# Side-chain swaps in a minibinder against HPr

The target is the bacterial phosphocarrier protein HPr.

Target sequence: MPQALSRTVTIVNRLGLHARAAAKFVKTAGQFSAQTFVSRKGQEVSGVSIMGLMMLAAAPGTQIEIRTLGDDAEAALSALTDLVERKFDED

Starting binder sequence: SIEEEIYEPVIKELISKYEKIVKTGKGLEKDVKNLLKFVRKKVKKYGFSYNIQNLLFGFVDYARDELLN

This is the structural model for those sequences.
Amino acid sequence: MPQALSRTVTIVNRLGLHARAAAKFVKTAGQFSAQTFVSRKGQEVSGVSIMGLMMLAAAPGTQIEIRTLGDDAEAALSALTDLVERKFDED
Amino acid sequence: SIEEEIYEPVIKELISKYEKIVKTGKGLEKDVKNLLKFVRKKVKKYGFSYNIQNLLFGFVDYARDELLN
Repeated sequence: MPQALSRTVTIVNRLGLHARAAAKFVKTAGQFSAQTFVSRKGQEVSGVSIMGLMMLAAAPGTQIEIRTLGDDAEAALSALTDLVERKFDED
Repeated sequence: SIEEEIYEPVIKELISKYEKIVKTGKGLEKDVKNLLKFVRKKVKKYGFSYNIQNLLFGFVDYARDELLN
């Protein structure tokens, strides 16, 4: 079984998981072969769907869980975690 | 939350309107104005918190950049 990895991160940029942040998330996730999922409050969406990410309504100070599955799942999770922690290169 | 439940169909419709504009292969200033009018109407109707307003107006700003730049 491919290894599923997950990490909970806090949204720390001022505008939250808004469209431009979601677009950067999708672009980063797309660099990997691993599947990416993001969840908040029990709702899980595809990490490569801007609409999905926007539906989470993840405001500053809230938490999301990033889940990756596939051969490069660890690298994908690290890259996505780092992106969130860098405030999506905003602020 | 109740606000997030109201937000979900609003953001879905906003993104759908944007995607239809992209599908035409053209984006015009009038198309961005129409997206903005839609958001303003929904914000007035539902009185969304600033966090949700930031998500909605932020999408219009993103759409403007993608369509006109």

All structures and binding effects here are predictions rather than measurements, and they may be mistaken.

## Trial 1: Glu8 to Arg

With Glu8 to Arg in place, the binder is predicted to bind better than the starting design, our initial reference. Glu8, on the binder's first helix, only grazes the target's Gln43 and Met55. Arginine hydrogen-bonds to Gln43 and to the backbone of Met55, and also rests against that methionine. A side chain that can reach these groups and donate hydrogen bonds seems to suit the site. The Arg8 variant becomes the reference.

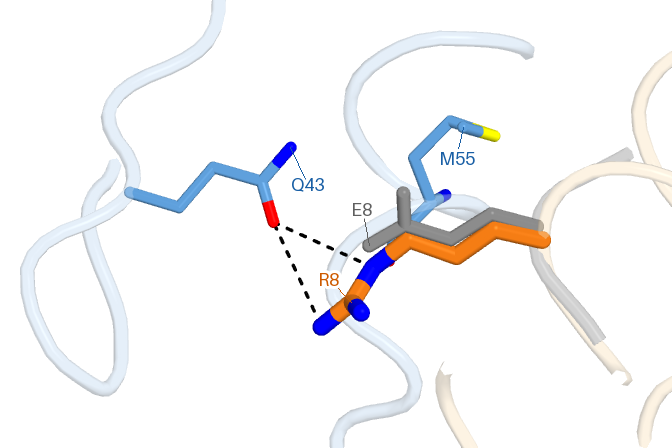
Glu8 to Arg beside the target's Gln43 and Met55, with the old side chain in gray, the new one in orange and target residues in blue. Each close-up shows one of several predicted models, with close polar atoms joined by dashes; a bond that most other predictions lack is treated as absent in the text.

## Trial 2: Tyr7 to Lys

Under the Tyr7 to Lys swap, interaction with the target is expected to be strongly disfavoured. In the reference, this first-helix tyrosine lies against the target's Met54 and Ala57 and hydrogen-bonds to the Met54 backbone. The lysine variant cannot be placed reliably, so its contacts are unknown. A flexible, charged chain is presumably a poor substitute for a ring on this nonpolar patch. Tyr7 stays.

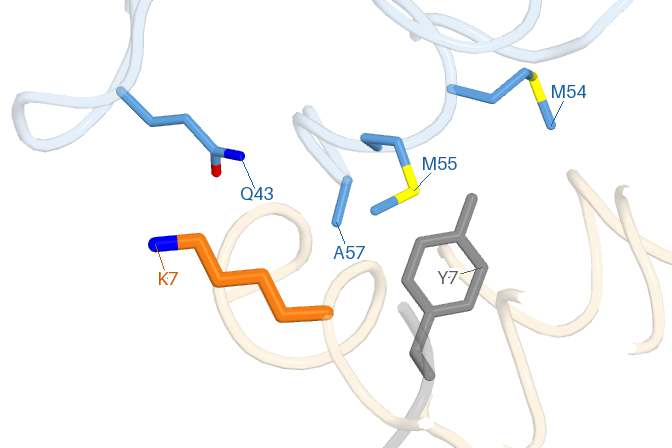
Tyr7 to Lys, overlaid on the reference pose, with the target's Gln43, Met54, Met55 and Ala57.

## Trial 3: Tyr7 to Phe

The prediction for Tyr7 to Phe reads as a probable loss in affinity. Phenylalanine keeps the ring against the target's Met54 and Ala57, but it has no hydroxyl, and the hydrogen bond to the Met54 backbone disappears. Because the side chains differ only in that hydroxyl, the comparison suggests that the bond contributes beyond the ring's packing. The reference is unchanged.

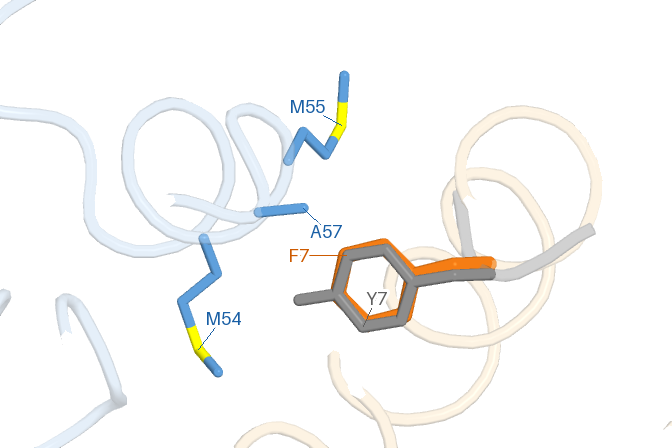
Tyr7 to Phe next to the target's Met54, Met55 and Ala57.

## Trial 4: Tyr62 to Val

Computed for Tyr62 to Val: much weaker binding to the target. Tyr62 projects from the binder's third helix onto the target's Ala19 and Arg20, both in a helix. With valine, no dependable arrangement of the complex emerges. Valine is short and branches close to the backbone, so it may both fall short of the target and sit less comfortably in a helix. We keep the tyrosine.

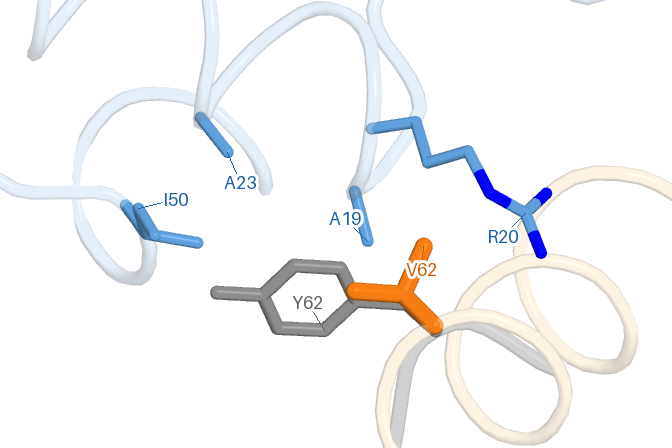
Tyr62 to Val, superimposed on the reference pose, with the target's Ala19, Arg20, Ala23 and Ile50.

## Trial 5: Ile11 to Leu

With Ile11 to Leu, the modelled binder plausibly binds the target better. Isoleucine at this first-helix position meets the target's Met54, whereas leucine meets both Met54 and Met55. These side chains are isomers, so the difference is one of shape. Moving the branch outward by one carbon appears to fit the neighbouring methionines more closely. Leu11 joins Arg8 in the reference.

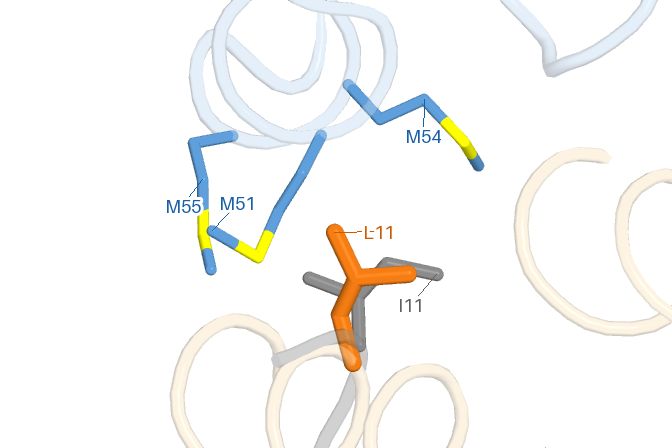
Ile11 to Leu among the target's Met51, Met54 and Met55.

## Trial 6: Glu4 to Arg

In the Glu4 to Arg variant, the interaction is predicted to be disfavoured. Glu4, early in the first helix, forms a salt bridge with the target's Arg40 and touches its Ala57. The swap puts a positive charge near Arg40, probably turning attraction into repulsion.

Elsewhere, binder Arg8 loses its backbone hydrogen bond to target Met55, and binder Asn54 leaves target Leu15. New contacts from the binder's Tyr7 and Asn51 apparently do not compensate. Glu4 is retained.

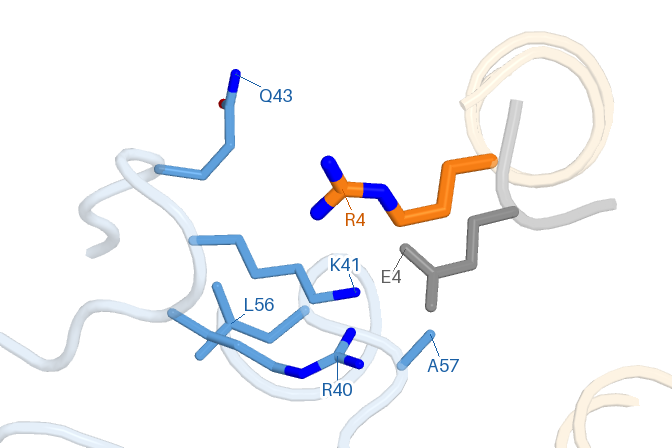
Glu4 to Arg near the target's Arg40, Lys41, Gln43 and Ala57.

## Trial 7: Lys12 to Arg

For Lys12 to Arg, the prediction is probably no real difference in affinity. Either residue leans from the first helix onto the target's Met55. Both offer a run of methylene groups ending in a positive charge, and arginine's larger head finds no new partner, which may explain the tie. The reference keeps Lys12.

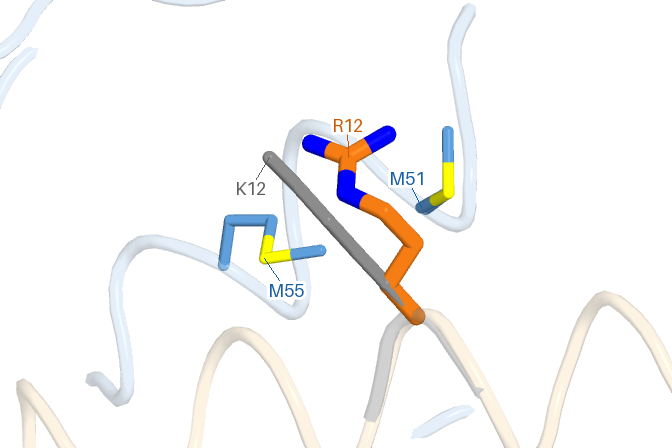
Lys12 to Arg alongside the target's Met51 and Met55.

## Trial 8: Arg8 to Gln

Computed binding for Arg8 to Gln is essentially unaltered. Glutamine reproduces arginine's hydrogen bonds to the target's Gln43 and Met55 backbone, along with its packing against Met55. The binder's Tyr7 and Lys12 pick up methionine contacts, while its Asn54 parts from target Leu15.

Glutamine is neutral, so the likely advantage of both residues over the original glutamate is hydrogen-bond donation, with no need for positive charge. Arg8 remains in the reference.

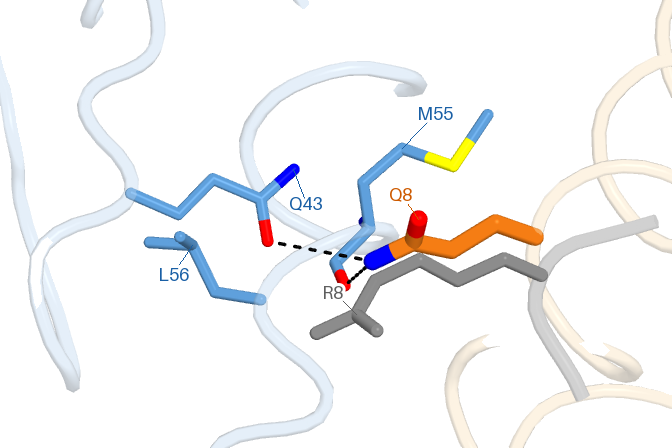
Arg8 to Gln with the target's Gln43, Met55 and Leu56.

## Trial 9: Leu55 to Glu

With Leu55 to Glu in place, the binder is expected to bind far worse. Its Leu55, on the third helix, nestles against the target's loop residues His18 and Ala57. Glutamate hydrogen-bonds to His18, but the nonpolar packing is gone and the binder docks differently. One new hydrogen bond seems unable to pay for the lost packing and for drawing a charge out of water. The swap is dropped.

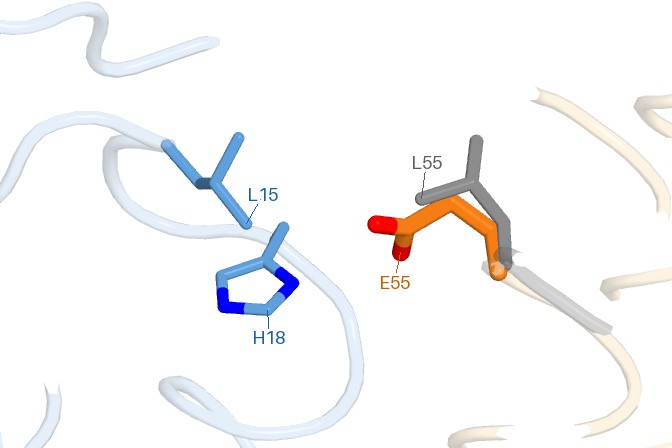
Leu55 to Glu by the target's Leu15 and His18, with the old binder overlaid on the new pose.

## Trial 10: Tyr7 to Leu

Under Tyr7 to Leu, the modelled interaction is heavily disfavoured. Leucine contacts the target's Met55, giving up tyrosine's hold on target Met54 and Ala57, including the backbone hydrogen bond. The effects spread: binder Glu4 loses target Arg40 and Ala57, and binder Arg8 loses its bond to target Gln43, although the binder's Lys12, Leu55 and Tyr62 gain packing.

Taken with lysine and phenylalanine, this suggests that position 7 needs an aromatic ring most, with the hydroxyl as an added benefit. Tyr7 stays.

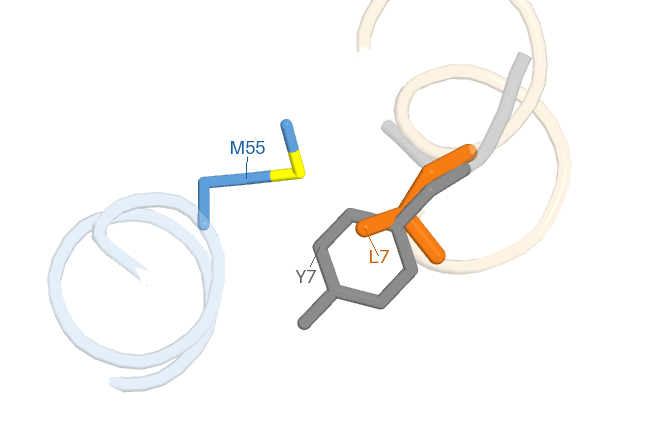
Tyr7 to Leu near the target's Met55, with the old binder superimposed on the new pose.

## Trial 11: Asp65 to Met

Asp65 to Met reads as a probable loss in predicted affinity. Asp65, near the end of the binder's third helix, makes a salt bridge with the target's Arg20. Methionine is longer but uncharged, and it scarcely meets that arginine. Losing the charge pair is the simplest explanation. The reference retains Asp65.

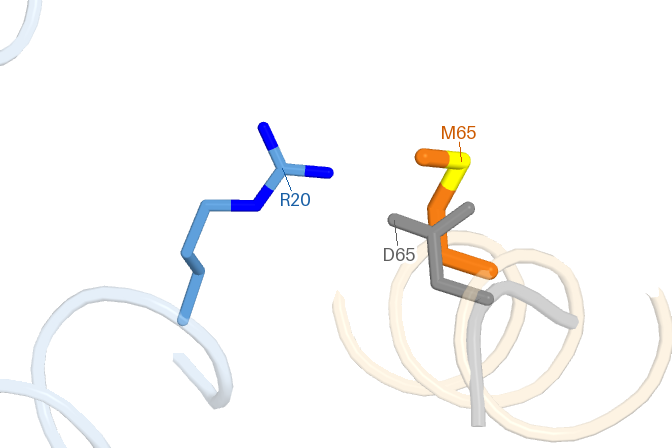
Asp65 to Met opposite the target's Arg20.

## Trial 12: Tyr62 to Leu

Computed for Tyr62 to Leu: weaker binding. In the current reference, Tyr62 rests on the target's Ala19, while leucine touches both Ala19 and Arg20, so the contacts alone do not explain the loss. The penalty is milder than with valine, consistent with a site that prefers a broad ring and tolerates a short side chain least. Tyr62 is kept.

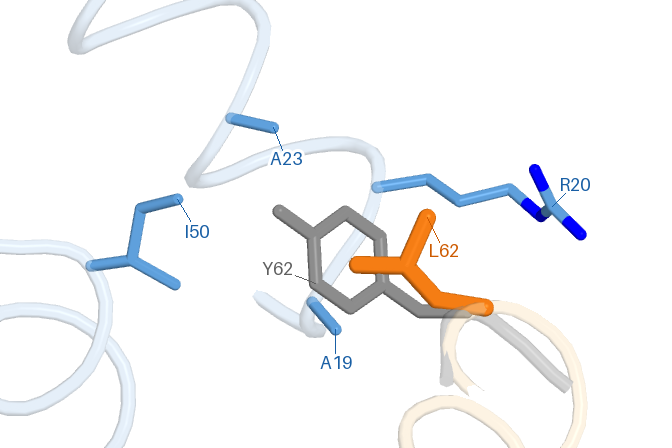
Tyr62 to Leu with the target's Ala19, Arg20, Ala23 and Ile50.

## Trial 13: Asp65 to Leu

Carrying Asp65 to Leu, the binder is predicted to bind worse. The salt bridge to the target's Arg20 gives way to a glancing contact. Leucine generally favours helices more than aspartate does, but any such benefit appears too small to replace the charge attraction. The reference stands.

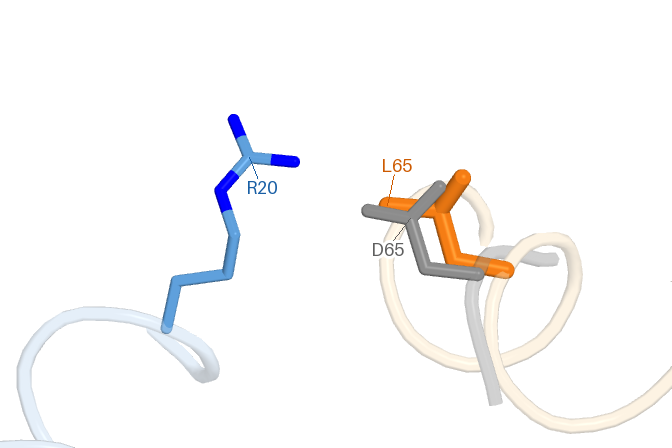
Asp65 to Leu beside the target's Arg20.

## Trial 14: Asp65 to Trp

For the Asp65 to Trp variant, interaction with the target is expected to be disfavoured. Tryptophan can in principle stack against arginine in a cation–pi interaction, yet here it only brushes the target's Arg20. Methionine, leucine and tryptophan differ in shape but all remove the salt bridge, which points to charge as the useful feature. Asp65 stays.

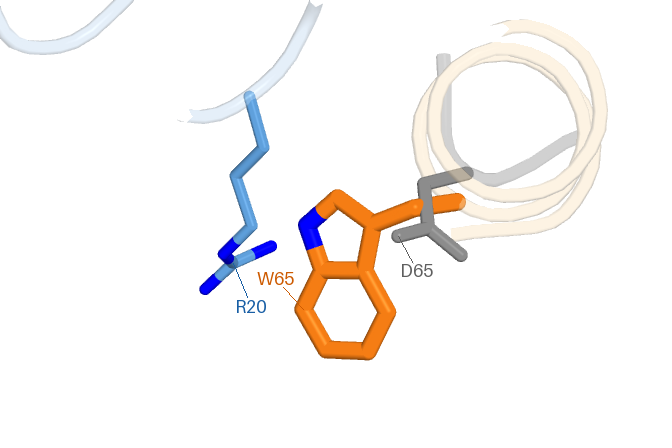
Asp65 to Trp near the target's Arg20.

## Trial 15: Leu11 to Phe

On Leu11 to Phe, the prediction points to a loss in affinity. The ring keeps leucine's contacts with the target's Met54 and Met55 and adds its Met51. The binder's Tyr18 and Phe59 also reach Met51, but Phe59 loses target Ala19. The extra bulk may disturb how the third helix sits, a reminder that more contacts need not mean a better fit. Leu11 remains.

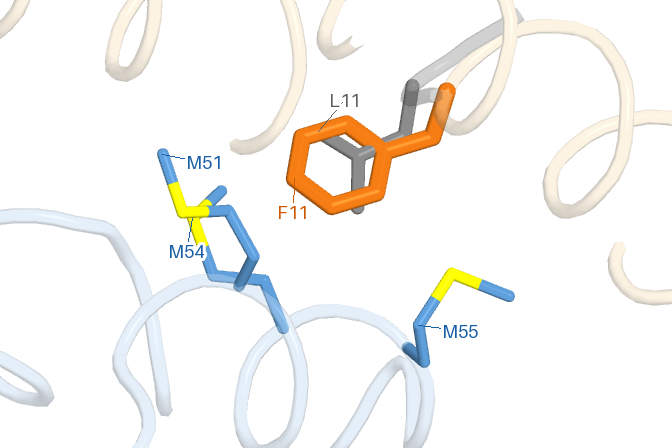
Leu11 to Phe among the target's Met51, Met54 and Met55.

## Trial 16: Asn51 to Phe

Computed binding for Asn51 to Phe is tighter. The binder's Asn51, on the third helix, touches only Ala59 of the target. Phenylalanine spreads across the target loop of Ala57, Ala58, Ala59 and Pro60, whose small nonpolar side chains plausibly make a good bed for a flat ring.

The binder's Tyr7, Lys12 and Tyr62 also gain the target's Met55, Met51 and Ala23, respectively, while binder Asn54 loses target Leu15. Phe51 enters the reference.

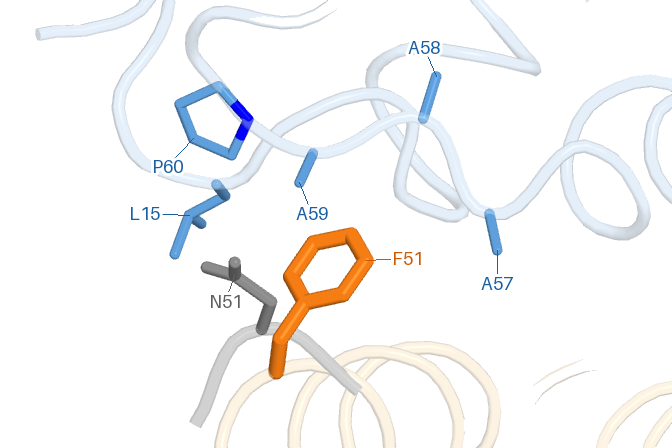
Asn51 to Phe with the target's Leu15, Ala57, Ala58, Ala59 and Pro60.

## Trial 17: Phe59 to Asp

With Phe59 to Asp, the binder is predicted to bind far worse. Phe59 reaches from the third helix to the target's Ala19 and Met54. The aspartate variant yields no trustworthy pose, so we can reason only from what is removed. A small, charged group probably leaves this hydrophobic surface uncovered and is costly to bury. Phe59 is retained.

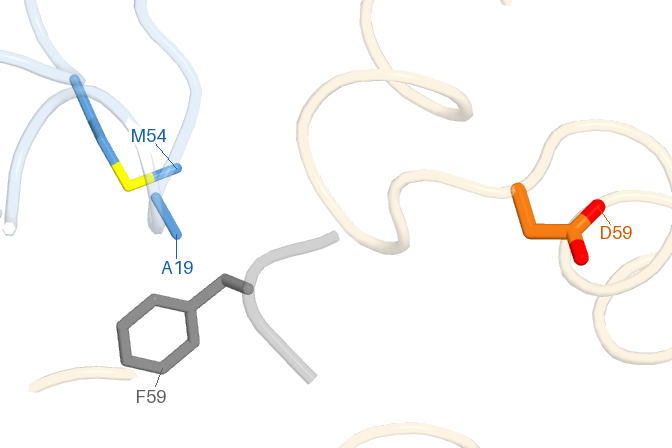
Phe59 to Asp, overlaid on the reference pose, with the target's Ala19 and Met54.

## Trial 18: Asp61 to Ser

Under Asp61 to Ser, the interaction is expected to be largely unaffected. This third-helix residue hydrogen-bonds through its backbone to the target's Arg20, and that bond survives the swap. Serine adds a side-chain hydrogen bond to Arg20, perhaps offset by the removal of a negative charge near the arginine. The reference keeps Asp61.

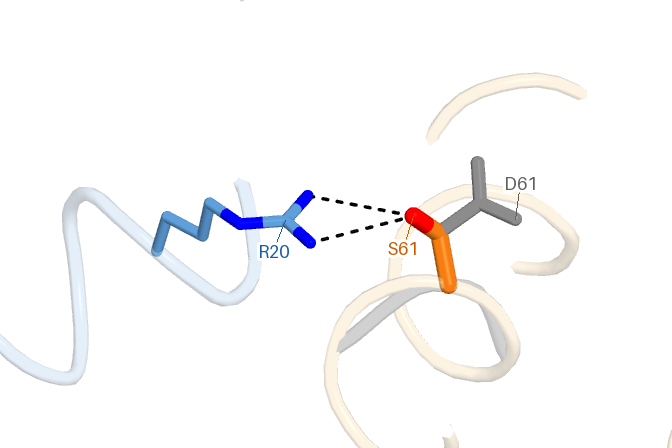
Asp61 to Ser next to the target's Arg20.

## The final design

The best design in the series combines Glu8 to Arg, Ile11 to Leu and Asn51 to Phe. It is predicted to bind far better than the start, and its interface is modelled with confidence.

Final binder sequence: SIEEEIYRPVLKELISKYEKIVKTGKGLEKDVKNLLKFVRKKVKKYGFSYFIQNLLFGFVDYARDELLN

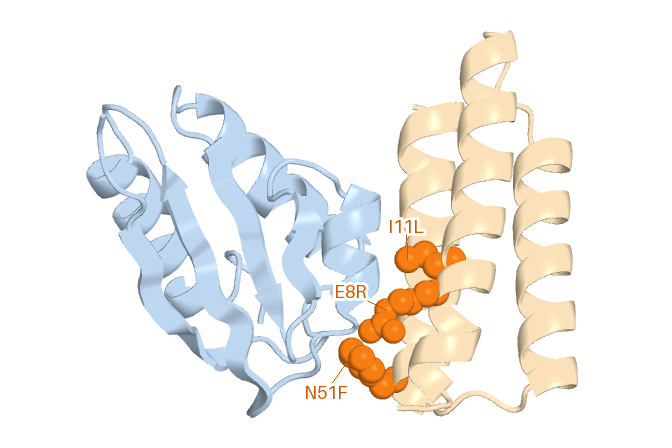
The whole final complex, with the target in pale blue, the binder in pale orange and side chains that differ from the start as orange spheres.

## What HPr wants from a binder

On the binder's first helix, the predictions favour a close fit to the target's methionines. Position 7 does best as tyrosine, supplying both a ring and a hydrogen bond. Position 11 prefers leucine to isoleucine or phenylalanine. Position 8 suits a long hydrogen-bond donor, either arginine or glutamine, directed at target Gln43 and the Met55 backbone.

On the third helix, they favour broad nonpolar coverage: Phe51 over the target loop from Ala57 to Pro60, Leu55 against target His18 and Ala57, Phe59 against target Ala19 and Met54, and Tyr62 over target Ala19 and Ala23.

Around this core, acidic residues are favoured at binder position 4, facing target Arg40 and Lys41, and at position 65, facing target Arg20. Position 12 accepts lysine or arginine, and position 61 aspartate or serine.

The predictions argue against charged side chains at binder positions 7, 55 and 59, smaller aliphatic replacements for Tyr7 or Tyr62, a positive charge at position 4, and nonpolar substitutes for Asp65.